The binder covers a mostly helical surface of a HepT-like domain-containing protein from Desulfobacteraceae. Aromatic and aliphatic side chains lie exposed there among polar and charged ones, and the starting minibinder lays two helices across them, trailing an acidic tail. Every structure and every effect on binding described here is a prediction model's plausible guess, and none has been measured.

Target sequence: MSGKDSFLEDERKNIEKAVIMIEGLTEKTDLSKYEVIALGTLLQNIYTGIEGIIRYQLQNMGVRLQKDENWHKNLLMKSREHGIISDAQFEGLLELLLFRHMHMHGYGFMLDETRLRELAAPVPDLCKGFLKNQNK

Starting binder sequence: QREEALAELRRREAEVLAVFDRYARQDDSGEDPAYKEELFQLIQEAFDRRIAQLAAREDEDEDDEDEDEAR

Predicted structure:
């Protein structure tokens, strides 16, 4: 119990830090290729953090998660069903999940600044809304 | 299993950092080396956090369906 409360606090802080960094990078007119890599890493870090919080909450609610190759998507679907995330948050997180999957299989997509900026655009508001719901 | 997942994360970290370093060395924009180092460390911290989370996971219980890491 106390260790799990520390987990949620650490994840929240890490997500908030990542949002600040994403905002700083996306405010620049142009990104170097190494900055594009950093942006991609931050987006993956955001997804991983939110997924961890969602998993913890569903486990605390006694919700069983399906054990198959789509378990990440099933996790997001369950969290929407239980009101942990909104429909808009679900759509944004699903986009980040697809990016995470593609990033694991190739660097070419990761280096597309235009695509990364599109993925990043809704992320600050998505995260702020998600973390606000965690306080309810 | 968890040890294999940890090794994969460390391998992925090394790959991303190597690509980052290659582009940072190719960059001739005059950007401050300290800034490049800060971004490098940011990537390391992101992977270290994920690795630490995975390494710290306990046996979650009998009803935990997370097959990706416990098999």
């Amino acid at each position: 119990m106390s260790g799990k409360d520390s987990f949620l606090e650490d994840e929240r802080k890490n997500i908030e830090k990542a949002v600040i960094m994403i905002e700083g990078l996306t405010e620049k007119t142009d990104l170097s290729k190494y900055e594009v890599i950093a942006l991609g890493t931050l987006l993956q870090n955001i997804y991983t953090g939110i997924e961890g919080i969602i998993r913890y909450q569903l486990q605390n609610m006694g919700v069983r998660l399906q054990k198959d190759e789509n378990w990440h998507k099933n996790l997001l679907m369950k969290s929407r069903e239980h009101g942990i995330i909104s429909d808009a948050q679900f759509e944004g997180l699903l986009e980040l999940l697809l990016f995470r999957h593609m990033h694991m299989h190739g660097y070419g997509f990761m280096l597309d600044e235009t695509r990364l900026r599109e993925l990043a655009a809704p992320v600050p508001d998505l995260c702020k809304g998600f973390l606000k719901n965690q306080n309810k | 299993q968890r040890e294999e997942a940890l090794a994969e994360l460390r391998r992925r970290e090394a790959e991303v950092l190597a690509v980052f370093d290659r582009y940072a060395r190719q960059d001739d924009s005059g950007e401050d080396p300290a800034y490049k180092e800060e971004l490098f460390q940011l990537i390391q911290e992101a992977f270290d956090r994920r690795i630490a989370q995975l390494a710290a996971r306990e046996d979650e219980d009998e009803d935990d369906e997370d097959e990706d890491e416990a098999r």

Mutations always refer to the binder. Each variant is built on the running best, initially the starting design, and compared with it.

## Variant 1: Y35H

With Y35H, in the binder's second helix, predicted binding is essentially unchanged. The binder's Tyr35 rests against the target's Glu35 and hydrogen bonds to it. Histidine keeps that bond and leans on the target's Tyr34 instead, so a smaller polar ring seems able to do the same job. The starting design remains the running best.

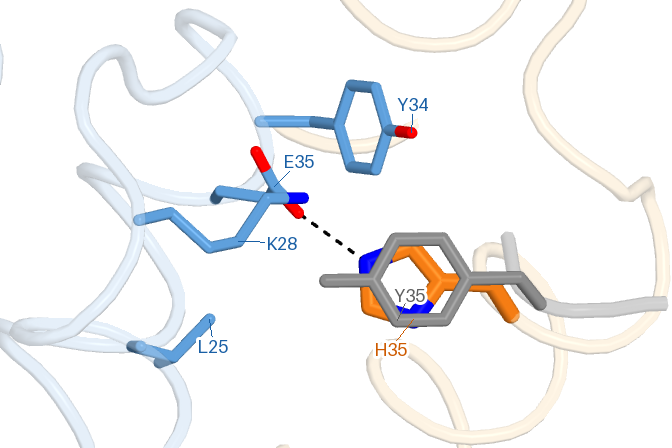
Y35H is shown near the target's Tyr34 and Glu35, with the old side chain in gray, the new one in orange and target residues in blue. Only one of the repeated predictions is pictured each time, with dashes for its possible hydrogen bonds; the discussion ignores those that don't recur across predictions.

## Variant 2: L39E and E45M

This pair of second-helix mutations is far inferior by the score and is discarded. In the running best, the binder's Leu39 lies against the target's Tyr34, and its Glu45 forms a salt bridge with the target's Lys17. The variant cannot be placed reliably, so its contacts are unknown. Putting a charge into a hydrophobic contact and removing a salt bridge partner could each be costly, and the pair does not separate them.

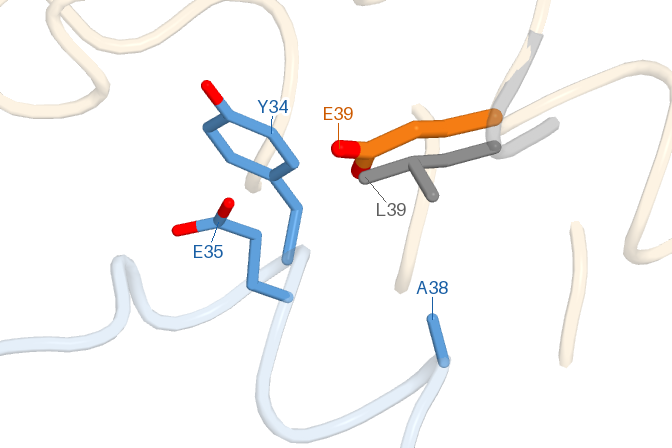
L39E is shown beside the target's Tyr34, Glu35 and Ala38, with the variant laid onto the earlier design's pose.

## Variant 3: K36L

K36L, also in the second helix, is predicted to be very harmful and is not kept. The binder's Lys36 lies along the target's Tyr34, whereas the leucine variant has no dependable docking position. Lysine's long, flexible chain may cover the ring while keeping its charge in water, which branched leucine cannot imitate. The contacts alone do not explain so large a drop.

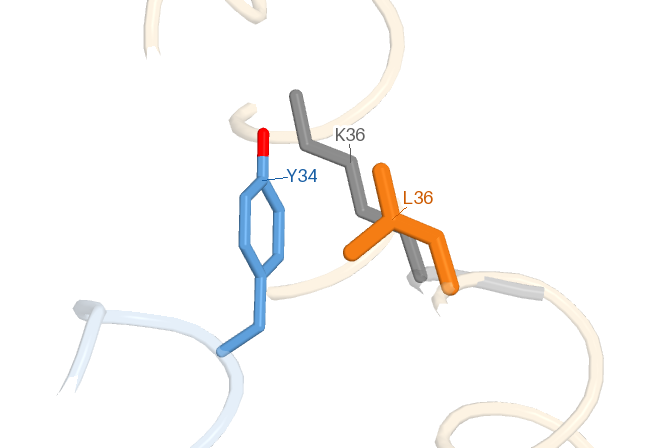
K36L is shown next to the target's Tyr34.

## Variant 4: R50Q and E67M

Predicted binding is improved by R50Q in the second helix together with E67M in the tail. The binder's Arg50 touches the target's Thr48 but sits close to another positive charge, the target's Arg100. Gln50 keeps the Thr48 contact, removes that charge pairing and hydrogen bonds to the target's Gln44. The binder's Gln53 also gains a bond to the Thr48 backbone, while its Tyr23 loses touch with the target's Ile37.

Neither glutamate nor methionine at binder position 67 makes a lasting contact. Position 50 is therefore the likelier source of the gain, though it is not tested alone. Both mutations enter the running best.

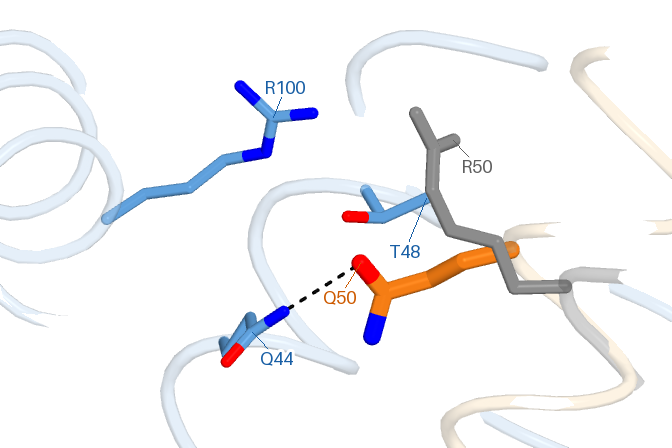
R50Q is shown with the target's Gln44, Thr48 and Arg100.

## Variant 5: R12D and Y35W

The variant combining R12D, in the first helix, with Y35W is inferior by the score. The binder's Arg12 reaches the target's Met104 and hydrogen bonds to the backbone of its His103 and Gly106. Aspartate, short and unable to donate such bonds, only grazes Met104. Trp35 keeps the bond to the target's Glu35 and extends to its Met21 and Leu25. Losing the arginine's bonds is a plausible cause, but the bulkier ring could also contribute. Neither mutation is retained.

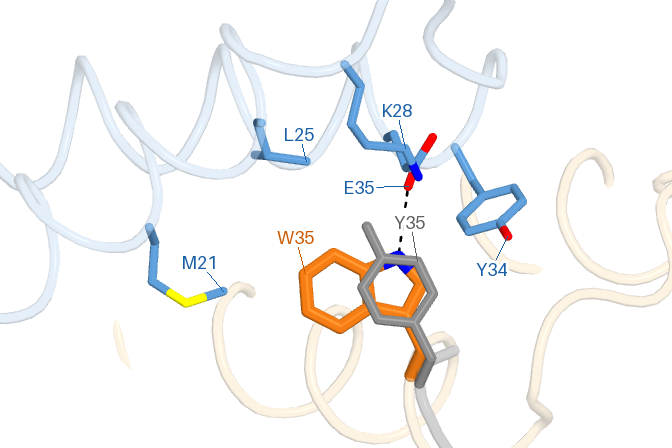
Y35W is shown among the target's Met21, Leu25, Lys28, Tyr34 and Glu35.

## Variant 6: D66E

D66E, in the tail, is predicted to be harmless. The binder's Asp66 has no persistent partner, while the longer glutamate reaches the target's Lys67. The binder's Asp64 loses its own contact with that lysine, so one tail contact appears simply to replace another. The running best stands.

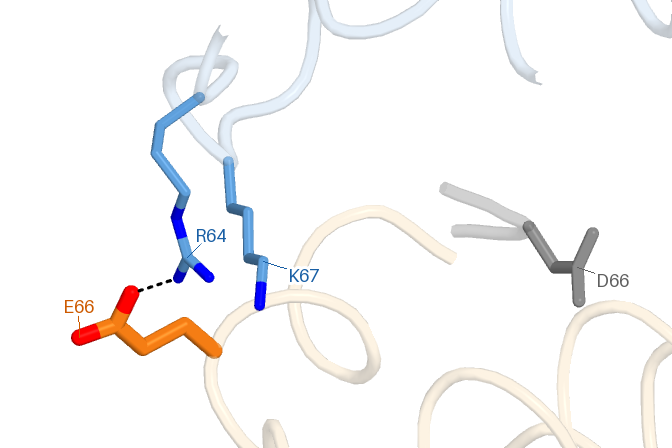
D66E is shown near the target's Arg64 and Lys67, with the old binder laid onto the new pose.

## Variant 7: Q50D

Q50D leaves predicted binding about the same and is not adopted. Like the binder's Gln50, aspartate hydrogen bonds to the target's Gln44 and touches its Thr48. It adds a bond to Thr48 and a contact with the target's Met104, to no clear benefit. This suggests that a polar side chain without positive charge is enough here, and that a negative charge near the target's Arg100 offers little more.

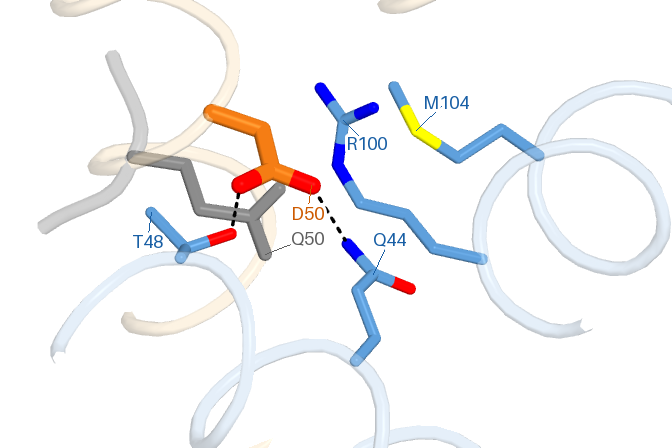
Q50D is shown with the target's Gln44, Thr48, Arg100 and Met104.

## Variant 8: A46I

A46I, in the second helix, is superior by the score. The binder's Ala46 touches only the target's Asn45, whereas isoleucine also reaches the target's Thr41 and Leu42. The larger hydrophobic side chain probably fills space that alanine leaves empty.

Nearby hydrogen bonds rearrange. The binder's Arg49 trades the target's Asn45 for the backbone of Asp10, and the binder's Gln53 trades the Thr48 backbone for the target's Glu11. The binder's Tyr23 also returns to the target's Ile37. Since it is the only mutation, A46I earns the credit, and it joins the running best.

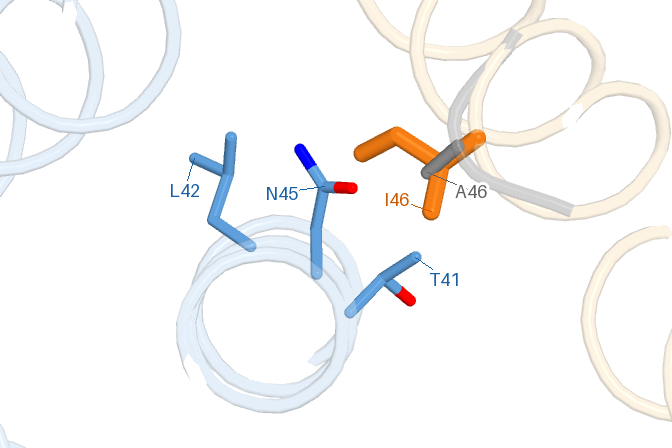
A46I is shown against the target's Thr41, Leu42 and Asn45.

## Variant 9: E8A and Y35H

Combining E8A, in the first helix, with Y35H is predicted to be neutral. Alanine gives up the hydrogen bond from the binder's Glu8 to the target's His105, while His35 again bonds to the target's Glu35 and touches its Tyr34. The His105 bond appears dispensable, at least in this combination. Neither mutation is carried forward.

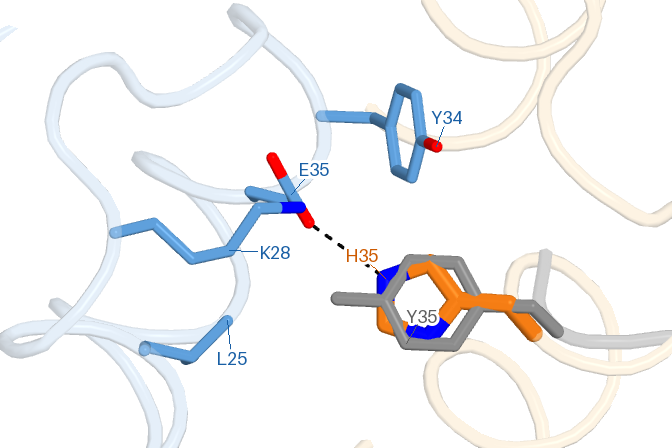
Y35H is shown with the target's Leu25, Lys28, Tyr34 and Glu35.

## Variant 10: E65D

Predicted binding is effectively unchanged by E65D in the tail. The binder's Glu65 forms a salt bridge with the target's Arg64 in the starting design, but has no stable partner in the running best. Aspartate finds none either, which is consistent with the neutral result. The glutamate stays.

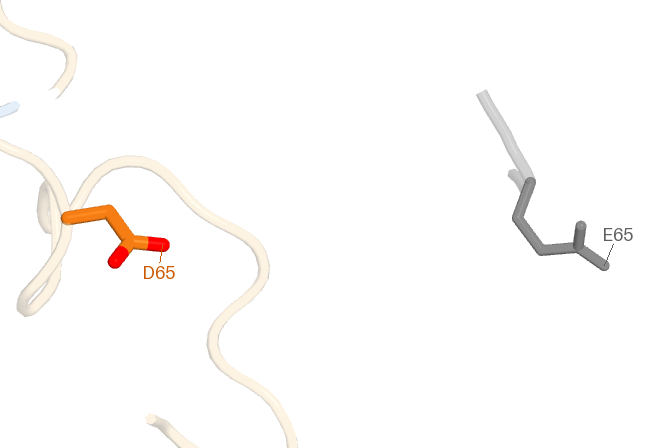
E65D is shown with the old binder laid onto the new pose and no target residue close enough to draw.

## Variant 11: F20M and I46Q

With F20M in the first helix and I46Q in the second, predicted binding is greatly reduced. Met20 touches the target's Tyr34 and Ile37, just as the binder's Phe20 does. Gln46 keeps the target's Leu42 but loses its Thr41 and Asn45. The binder shifts, breaking the bonds from its Arg49 to the target's Asp10 backbone and from its Gln50 to the target's Gln44.

A polar amide probably suits the space at position 46 poorly, although losing the ring at position 20 may matter too. Both mutations are dropped.

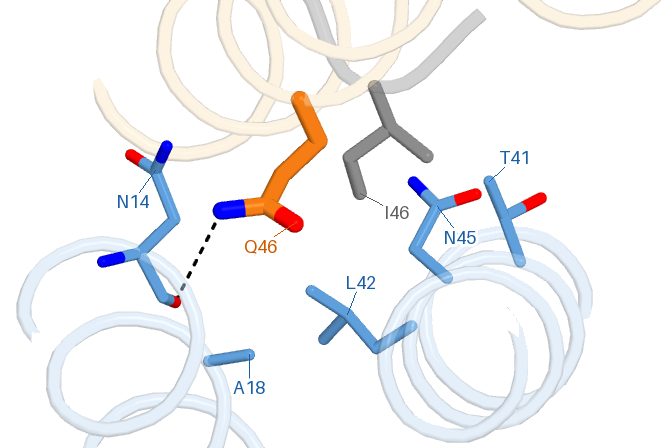
I46Q is shown with the target's Asn14, Ala18, Thr41, Leu42 and Asn45.

## Variant 12: L39A

L39A is far inferior by the score and is set aside. The binder's Leu39 presses on the target's Tyr34, and with alanine in its place the model finds no convincing arrangement of the complex. This single mutation suggests that the position needs hydrophobic bulk, a reading that also fits the earlier variant containing L39E.

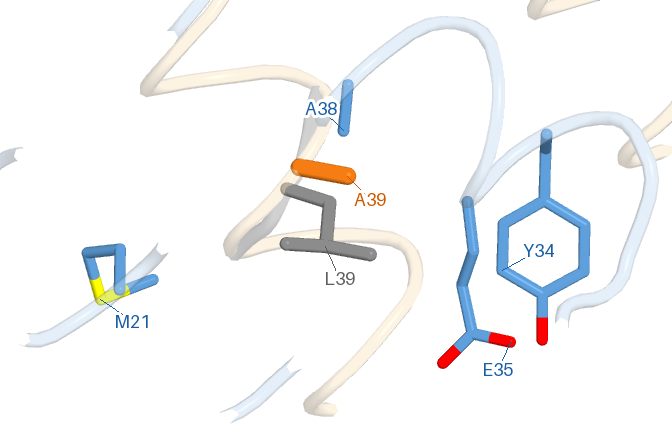
L39A is shown near the target's Met21, Tyr34, Glu35 and Ala38, with the variant laid onto the earlier design's pose.

## Variant 13: Y35H

Y35H, now tried alone on the design carrying Ile46, is predicted to be harmless. Histidine again preserves the tyrosine's hydrogen bond to the target's Glu35 and rests on its Tyr34, while the binder's Leu39 picks up a contact with Glu35. The two rings seem interchangeable here, and tyrosine remains in the running best.

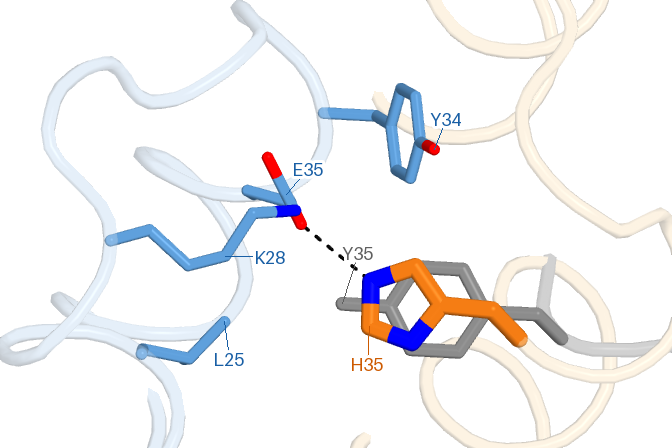
Y35H is shown beside the target's Leu25, Lys28, Tyr34 and Glu35.

## Variant 14: D61G

D61G, in the tail, leaves predicted binding much as it is. Neither aspartate nor glycine engages the target consistently. Far along the chain, the binder's Arg12 loses its bond to the target's His103 backbone without evident cost, so that bond alone may count for little. The running best is unaltered.

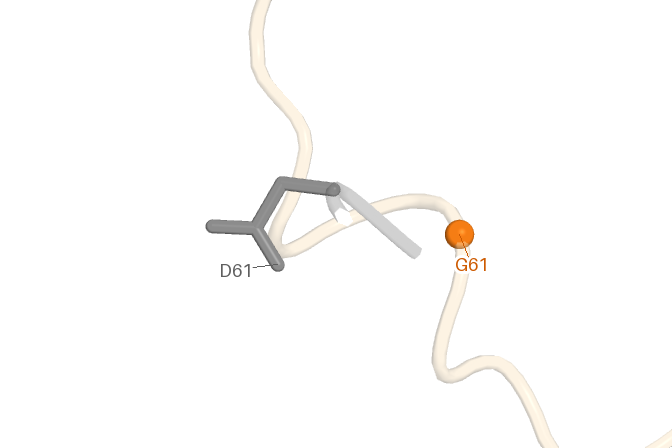
D61G is shown with the old binder laid onto the new pose and no target residue within drawing range.

## Variant 15: F20Y and R57Y

F20Y, paired with R57Y just beyond the second helix, is about level by the score. Tyr20 preserves the phenylalanine's contacts with the target's Tyr34 and Ile37. The binder's Arg57 sits near the target's Arg55, and tyrosine replaces that like-charge pairing with a packing contact. The exchange looks chemically favorable, but the pair shows no predicted gain and is not kept.

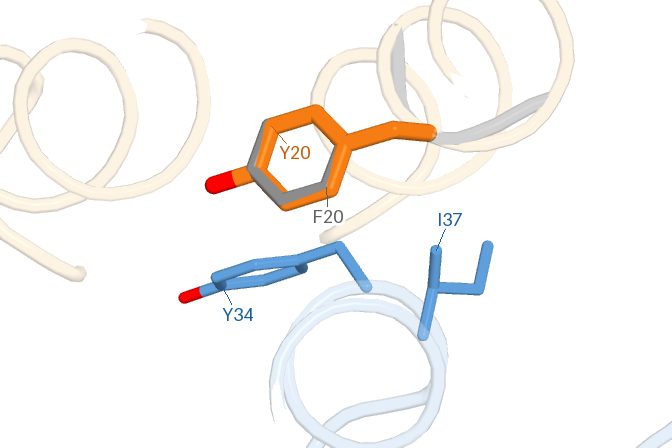
F20Y is shown against the target's Tyr34 and Ile37.

## Variant 16: E31L and F47Y

Predicted binding is roughly unchanged by E31L, in the loop between the helices, plus F47Y in the second helix. The binder's Glu31 only brushes the target's Lys28 and Tyr34, while leucine settles against Tyr34. The binder's Phe47 touches the target's Thr41 and Gln44. Tyrosine keeps Thr41, exchanges Gln44 for Met104 and hydrogen bonds to the target's His103. The contacts do not explain why these additions bring no benefit, and neither mutation is adopted.

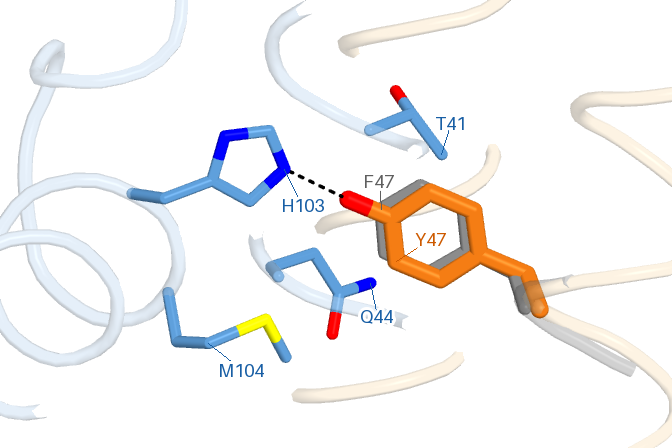
F47Y is shown with the target's Thr41, Gln44, His103 and Met104.

## The overall best

The best design is variant 8, which carries A46I, R50Q and E67M. It is far superior to the starting design by the score, and its interface is predicted with confidence.

Final binder sequence: QREEALAELRRREAEVLAVFDRYARQDDSGEDPAYKEELFQLIQEIFDRQIAQLAAREDEDEDDEDMDEAR

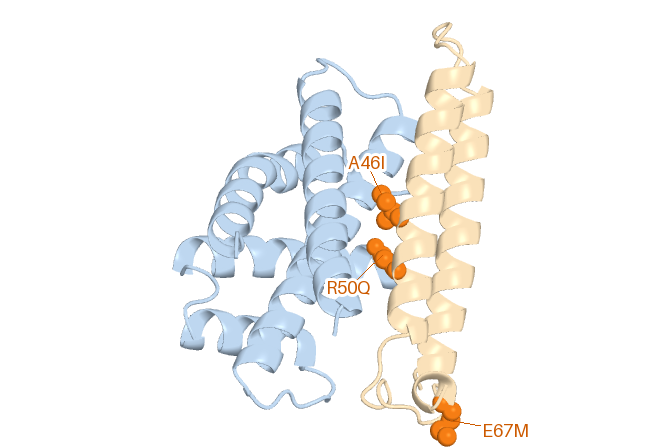
The whole final complex is shown with the target in pale blue, the binder in pale orange and the side chains that differ from the start as orange spheres.

## What this target wants

The predictions favor a binder that encloses the target's Tyr34, using Phe20, Tyr23, Lys36 and Leu39. Hydrophobic bulk at binder position 39 appears essential, and lysine does much better than leucine at 36. They also favor a sizeable hydrophobic residue such as isoleucine at binder position 46, against the target's Thr41, Leu42 and Asn45.

Around these contacts, glutamine or aspartate suits binder position 50, and tyrosine or histidine at 35 supplies a hydrogen bond to the target's Glu35. The binder's Glu45 and Arg49 pair with the target's Lys17 and Glu11, though neither is tested alone.

The predictions argue against shrinking Leu39 or putting leucine at 36. Less certainly, because the evidence comes from paired mutations, they disfavor a charge at 39, a polar residue at 46, a positive charge at 50 and aspartate at 12. Single mutations in the acidic tail make little predicted difference.